The binder covers a patch of a putative nickel-responsive regulator from Methanosarcinales where a helix runs through a short loop into a neighbouring strand. The helix offers hydrophobic side chains among charged ones, while the strands offer backbone hydrogen-bonding groups and arginines. The binder is a nanobody, numbered sequentially along its chain rather than by an antibody scheme. Nothing here is measured: all structures and effects on binding are computed predictions.

Target sequence: MTNELARIGITLPNDLLAHFDEAIINNGHASRSDAIRDALRRYIQYHEWMNDVKGERIGIFEIVYNPVKKGLPAIIEKIIFESNEILLSSMRVHITSDYYMRILVLRGDGEHLVKLAEQLTAQKGVIHVKINTVNFCE

Starting nanobody: EVQLVESGGGLVQPGGSLTLSCAASGFTISDYDTAWYRQAPGKKRELVAAINDDDIEAYMDSVKGRFTISRDNAKNSVYLQMNSLRAEDTAVYYCARSDGQEWKFDSWGQGTLVTVSS

The two are predicted to dock like this:
């Protein structure tokens, strides 16, 4: 396998690119190319990790959302309710009147946990979804 | 002592209605999530409906539009209004309370039998 450089062209929303350029400056990257390579490595590592989540896992979810968004609290709770059979622990934290956090601990198939995280992330008004999985020895 | 006492079960014809009641004692019902579970003979106990402390209601798919969970804080009670009853709704119905974690239920009543039969 050669490690020769490839050239690609991409299009981005203007506001996304502006925020990315600010982050490049603030984090001291040498160039856009340097920052993009770093971002791509992190994306690849994350998805290799997620694709390696086979079999039963403990999933720890952090979900931050705006409870003032019309209908969103009910949507979030109904999605969580549908996974009730695998729910081990659950907490709701009122960070501010504009930001609620849900912390969940679930035991389930890794693909199911990833799908749940994607479903929550897709909801308009959800600010943050983070999932960690823990292997356990039986 | 935490107690949950269900009542209102009975025999009803298909298409009929029943209201189940759950009287709670030993705790304030508005501080917890509450739920109705049911168990048909030979089947696993299943979560039917729940209501949390923010009055968000959730239902299993097979009862959506037919069943309504509600809470009366003054009477410290939870209700399940069951309409358009079907044979498959025949079960012992249990009231449950959360353990303080959202959607996690650990305290149970003794149940009330609902039979839907011609």
């Amino acid at each position: 396998m050669t490690n020769e450089l490839a050239r690609i062209g991409i299009t981005l929303p203007n506001d996304l690119l502006a925020h990315f350029d600010e982050a490049i400056i603030n984090n001291g990257h040498a160039s856009r190319s340097d920052a993009i390579r770093d971002a791509l490595r992190r994306y690849i590592q994350y998805h290799e990790w997620m694709n390696d989540v086979k079999g039963e896992r403990i999933g720890i979810f952090e979900i931050v959302y705006n409870p003032v968004k019309k209908g969103l609290p009910a949507i979030i709770e109904k999605i969580i309710f549908e996974s009730n059979e695998i729910l081990l622990s659950s907490m709701r934290v009122h960070i501010t009147s504009d930001y609620y956090m849900r912390i969940l601990v679930l035991r389930g198939d890794g693909e199911h946990l990833v799908k749940l995280a994607e479903q929550l992330t897709a909801q308009k008004g959800v600010i943050h979804v983070k999932i960690n999985t823990v292997n356990f020895c039986e | 002592e935490v107690q949950l006492v269900e009542s209102g079960g009975g025999l009803v014809q298909p298409g009929g209605s029943l209201t189940l009641s759950c009287a709670a004692s030993g705790f304030t019902i508005s501080d917890y999530d509450t739920a109705w579970y049911r168990q048909a003979p030979g089947k696993k106990r299943e979560l039917v409906a729940a209501i949390n402390d923010d009055d968000i209601e959730a239902y299993m798919d097979s009862v959506k539009g037919r069943f309504t969970i509600s809470r009366d804080n003054a009477k410290n009670s939870v209700y399940l209004q069951m309409n358009s009853l079907r044979a498959e709704d025949t079960a012992v119905y249990y009231c449950a309370r959360s353990d303080g974690q959202e959607w996690k239920f650990d305290s149970w009543g003794q149940g009330t039998l609902v039979t839907v039969s011609s």

At the start, nanobody L47, A50 and A58 gather around F81 on the target helix, and D53 and D54 form salt bridges with target R92. CDR3 spans helix and strand, with its W103 against target E77, I80 and F81. Each round mutates the template, meaning the best design so far.

## Round 1: D54E and Q101G

The pair D54E and Q101G is worth a look, because it improves predicted binding. In CDR2, the longer E54 keeps the salt bridge to target R92. In CDR3, G101 gives up the glutamine's contacts with target S89 and S90 and hydrogen bonds through its backbone to target R102, while nanobody E102 lets go of both arginines. Glycine may help the loop settle, but the two mutations cannot be separated. Both are carried forward.

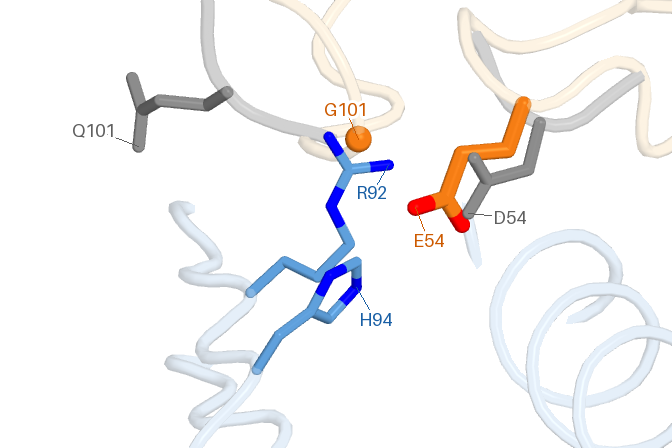
Q101G and D54E near target R92 and H94, with the old binder laid onto the new pose, old side chains gray, new ones orange and target residues blue. Here and below, any dashes link polar atoms that lie close in one sampled model; the discussion ignores those that don't recur across predictions.

## Round 2: A58L

What A58L does to modelled binding is weaken it sharply. This CDR2 alanine rests on target F81, and leucine reaches E77 and K78 as well. But nanobody M60 leaves F81, and nanobody K64 loses its salt bridge to target E82. The extra bulk probably props the neighbouring framework away from the helix.

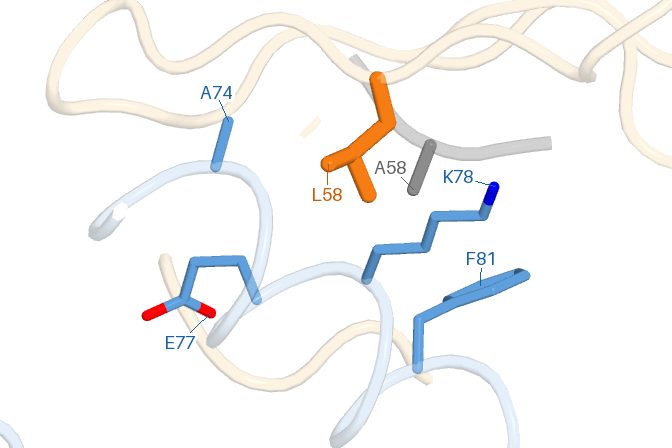
A58L with target A74, E77, K78 and F81.

## Round 3: K104Q and F105Y

Predicted binding for the K104Q and F105Y variant seems far weaker than for the template. In the template's CDR3, K104 lies against target L88 and F105 only grazes target N84. The variant cannot be placed reliably, so there are no new contacts to tell us which mutation is responsible.

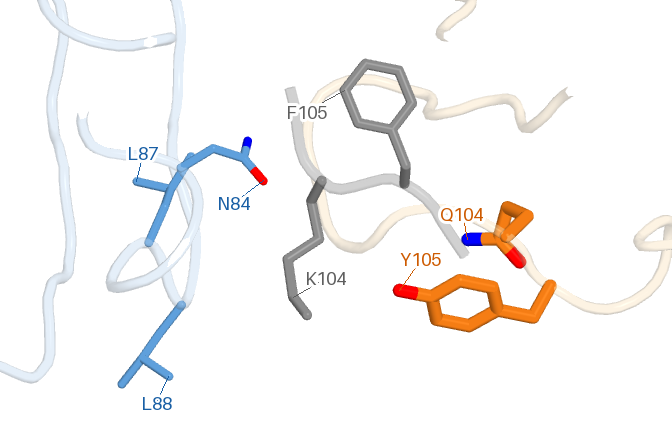
K104Q and F105Y laid onto the template's pose, near target N84, L87 and L88.

## Round 4: D33Y and W103F

D33Y with W103F deserves a look, because it impairs computed binding. Nanobody W103 hydrogen bonds to the side chain and backbone of target E77, and through its own backbone to N84. Phenylalanine touches target I80, F81 and L87 but makes none of those bonds. In CDR1, Y33 bonds to target E77 and R92, where aspartate had no steady contact, yet this apparently falls short of covering the loss.

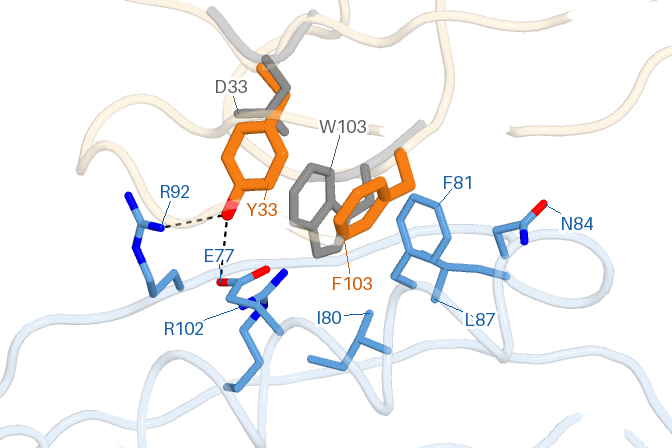
W103F and D33Y among target E77, I80, F81, L87 and R92.

## Round 5: W103F

What W103F alone does to predicted binding is weaken it greatly, leaving no dependable pose. Phenylalanine is smaller than tryptophan and has no ring NH to donate to target E77, which plausibly explains the drop. Since the same template fares less badly when D33Y is included, Y33 seems to compensate partly in round 4.

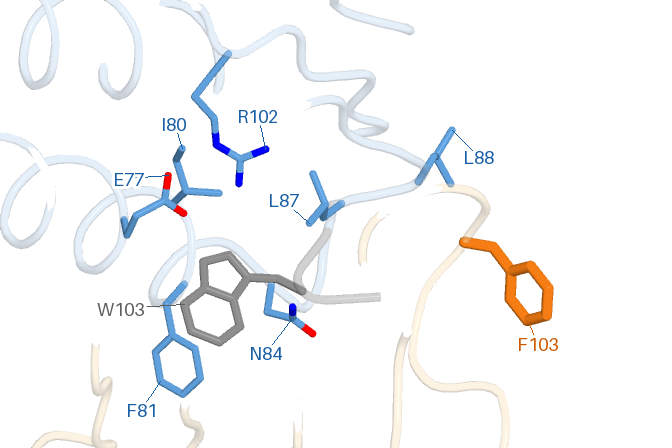
W103F laid onto the template's pose, beside target E77, I80, F81 and N84.

## Round 6: D53S and G101K

Modelled affinity for the D53S and G101K variant seems much lower than for the template, and its placement is uncertain. Serine removes the CDR2 charge that pairs with target R92, while lysine adds a positive charge where G101 bonds to target R102. Either could be unwelcome beside arginines.

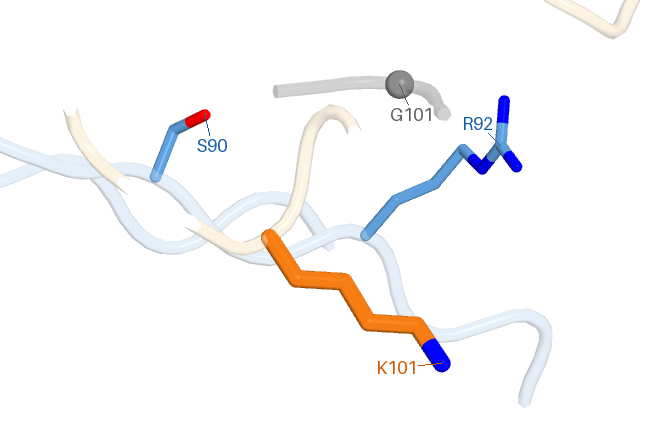
G101K laid onto the template's pose, near target S90 and R92.

## Round 7: W103Y and F105M

W103Y with F105M merits attention, because it impairs predicted binding. Tyrosine keeps a hydrogen bond to target E77 and packs broadly, and M105 engages target F81 and N84. However, the pose shifts: nanobody D33 and Y37 come onto the helix while A58 and M60 leave F81. The new contacts appear to be a poor trade for the original seating.

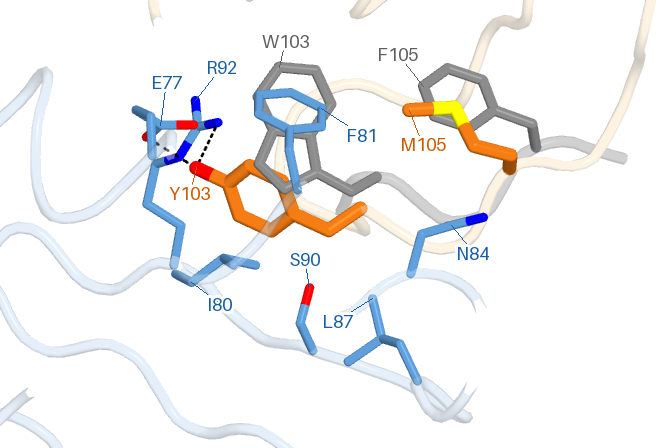
W103Y and F105M with target E77, I80, F81 and N84.

## Round 8: E102S and K104V

What E102S and K104V do to computed binding is strengthen it. Nanobody S102 keeps the backbone hydrogen bond to target S90 and adds bonds to target R92 and R102. Where lysine touched only target L88, V104 lies across L87, L88 and S89. A small polar residue and a compact, branched hydrophobe plausibly fit this strand more closely, though their shares are unknown. Both join the template.

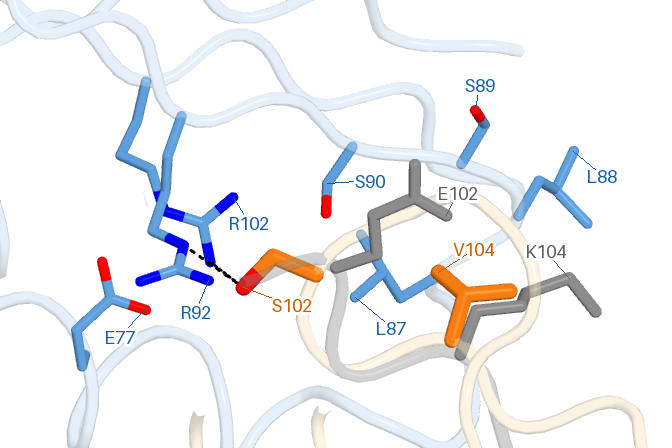
K104V and E102S along target L87, L88, S89, S90, R92 and R102.

## Round 9: A58L and W103F

Predicted binding strength for the A58L and W103F variant seems lower than for the new template. L58 again reaches target E77, K78 and F81, but F103 touches only L87, giving up the tryptophan's hold on the helix. Nanobody V104 also slips off target L87 and L88. The contacts do not make clear why the pair costs less than either mutation alone on the earlier template.

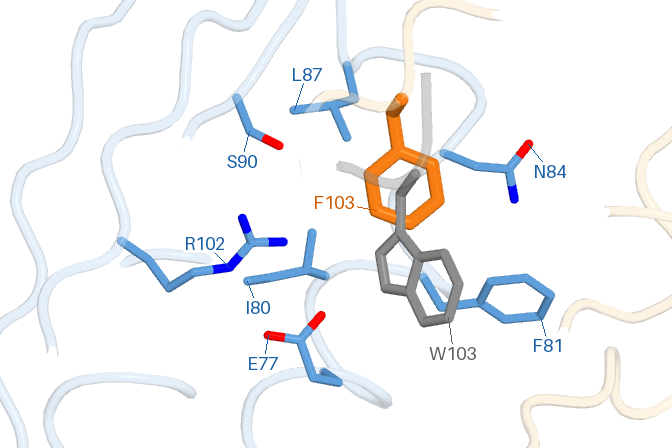
W103F with target E77, I80, F81 and L87.

## Round 10: W103L

W103L is worth examining, because it severely impairs modelled binding. No trustworthy pose emerges. Leucine is hydrophobic, but it has neither the broad ring that covers target I80 and F81 nor a side-chain donor for E77, so hydrophobicity alone appears insufficient here.

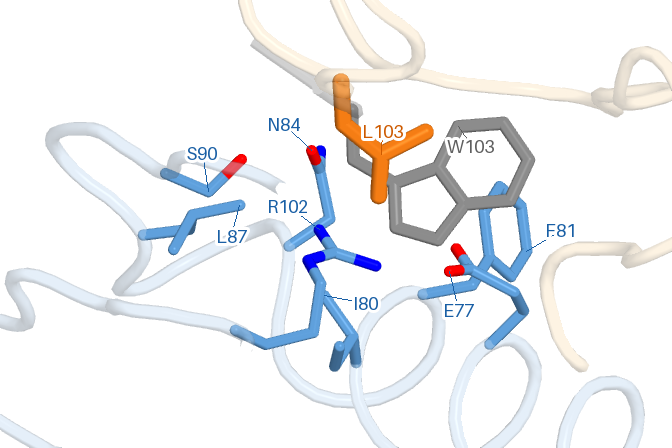
W103L with target E77, I80, F81 and N84.

## Round 11: N52T and A58L

What N52T and A58L do to expected binding is weaken it. In CDR2, T52 packs against target R92, which asparagine only brushed, and L58 spreads along the helix. Meanwhile the salt bridges from nanobody E54 to target R92 and from K64 to target E82 go, as does the bond from W103 to the target E77 backbone. The added packing seems to cost more useful polar contacts.

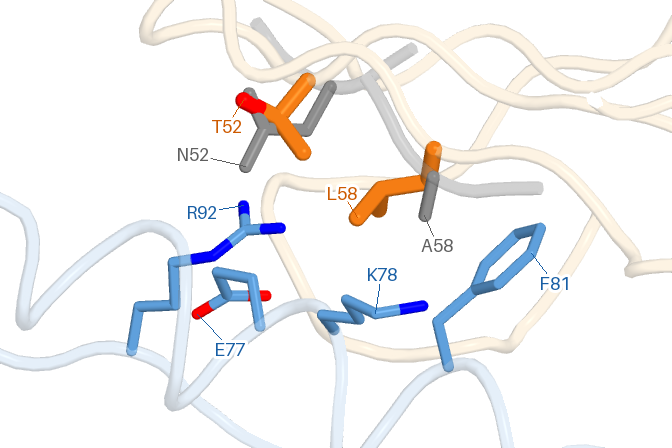
A58L and N52T with target E77, K78, F81 and R92.

## Round 12: D33Y and A58L

Computed affinity for the D33Y and A58L variant seems far below the template's. Nanobody D33 by now has a salt bridge to target R92, which tyrosine exchanges for hydrogen bonds and packing with E77 and R92. With L58 against the helix, nanobody K64 again loses target E82, and W103 its bond to the E77 backbone. That repetition points toward leucine, without clearing tyrosine.

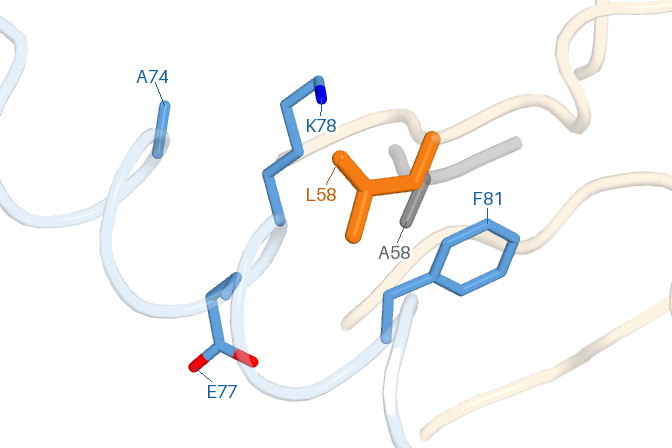
A58L beside target A74, E77, K78 and F81.

## Round 13: A58L and V104L

A58L with V104L is worth a look, because it greatly impairs predicted binding. L104 touches the same target residues as valine. L58 meets target K78 and F81, but nanobody A50 and M60 lose F81, L47 loses target N84, and K64 approaches the like-charged target K78. Crowding at position 58 is again the likelier cause, although V104L is not tested alone.

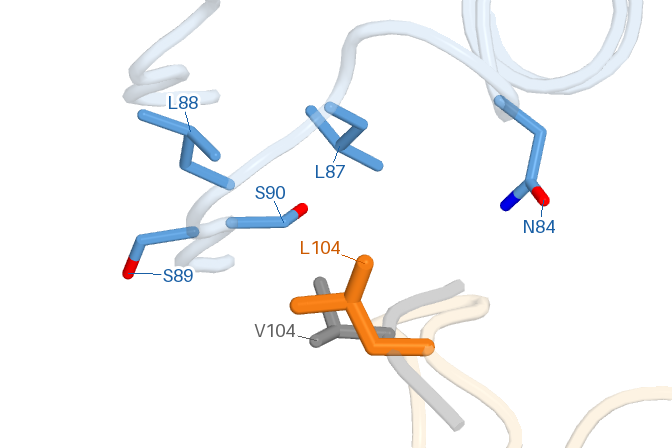
V104L beside target L87, L88 and S89.

## Round 14: D33E and Y59W

What D33E and Y59W do to modelled binding is reduce it. E33 preserves the salt bridge to target R92, and W59 in CDR2 only skims the helix, much as tyrosine does. Nanobody S102 gains a backbone-to-backbone bond with target S90, but K64 loses its salt bridge to target E82, which may account for the decline.

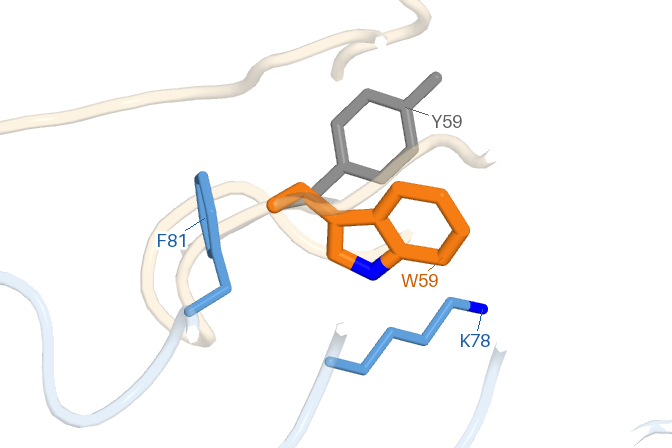
Y59W near target K78 and F81.

## Round 15: A58M and W103K

Predicted binding for the A58M and W103K variant seems much weaker than for the template, with no reliable placement on the target. Lysine puts a flexible, charged chain where tryptophan covers target I80 and F81, and any attraction to E77 is apparently not enough. Methionine may add crowding beside F81.

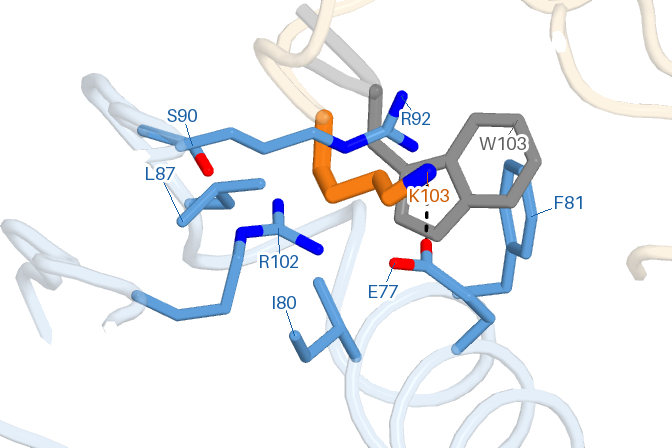
W103K with target E77, I80, F81, R92 and R102.

## Round 16: S98G

S98G deserves a look, because it improves computed binding. Neither serine nor glycine at this CDR3 position makes steady contact with the target, so the contacts do not explain the gain. Glycine might let the loop adopt its bound shape more easily, but that is conjecture. The mutation is carried forward.

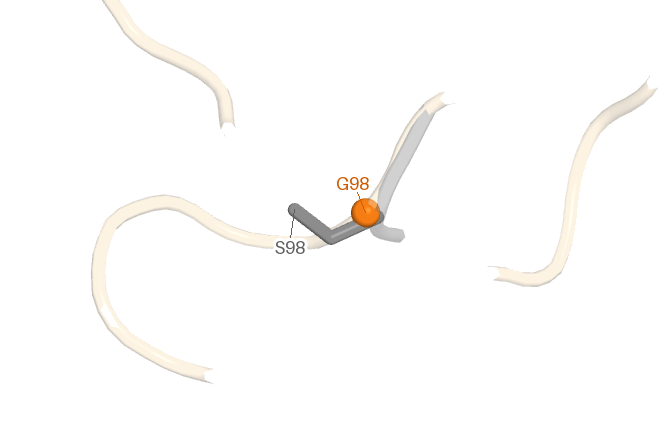
S98G, with no target residue close enough to be drawn.

## Round 17: N52P and S102K

What N52P and S102K do to predicted binding is weaken it drastically, and the pose is left unresolved. In the template, N52 lightly touches target E77 and R92, and S102 bonds through its backbone to target S90. Proline could distort CDR2, and lysine could be repelled by the target's arginines; this round cannot distinguish the two.

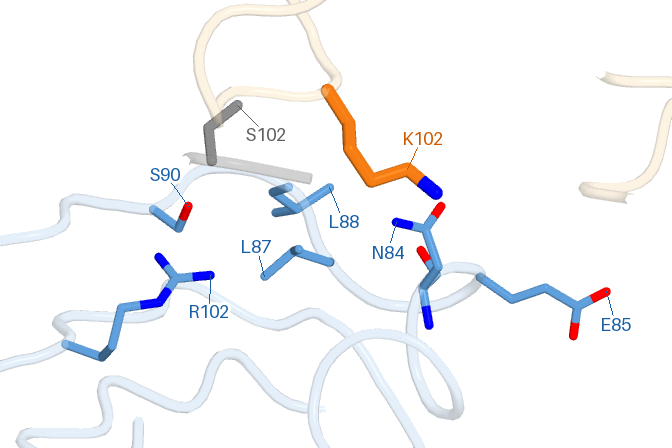
S102K laid onto the template's pose, near target L87, L88, S90 and R102.

## The final design and what the target wants

The best design overall comes from round 16 and carries D54E, S98G, Q101G, E102S and K104V. It is predicted to bind far better than the starting nanobody, with a confidently modelled interface.

Final nanobody: EVQLVESGGGLVQPGGSLTLSCAASGFTISDYDTAWYRQAPGKKRELVAAINDEDIEAYMDSVKGRFTISRDNAKNSVYLQMNSLRAEDTAVYYCARGDGGSWVFDSWGQGTLVTVSS

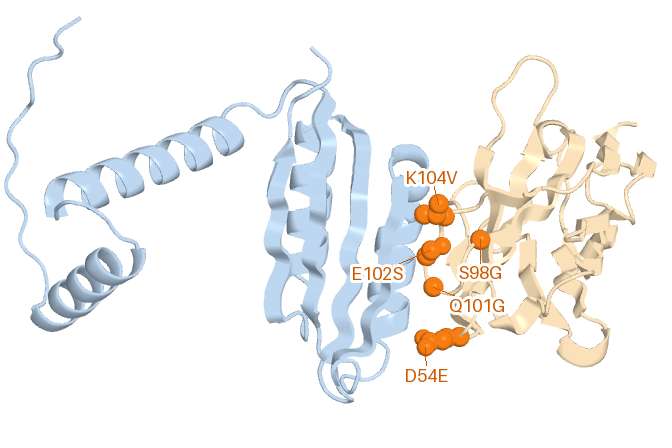
The whole final complex, with the target pale blue, the binder pale orange and side chains that differ from the start as orange spheres.

On the helix, the predictions favor tryptophan at nanobody position 103, where it combines broad packing on target I80 and F81 with hydrogen bonds to E77. Every variant replacing it fares worse. Target F81 is also cradled by nanobody L47, A50, A58 and M60, and position 58 is best kept small: every leucine variant there either breaks the salt bridge from nanobody K64 to target E82 or brings K64 near target K78.

On the strand side, the predictions favor acidic residues at nanobody positions 53 and 54 facing target R92, and small residues at 101 and 102 whose backbones bond to target R102 and S90. They also favor a compact hydrophobe at 104 against target L87 and S89, and glycine at 98, away from direct contact. Of the retained mutations, only S98G is tested alone.

The changes to avoid, on these predictions, are replacing nanobody W103, adding bulk at 58 and, more tentatively, placing lysine at 101 or 102 near the target's arginines. A larger side chain can gain contacts of its own while its neighbours lose theirs, so judge each mutation across the whole interface.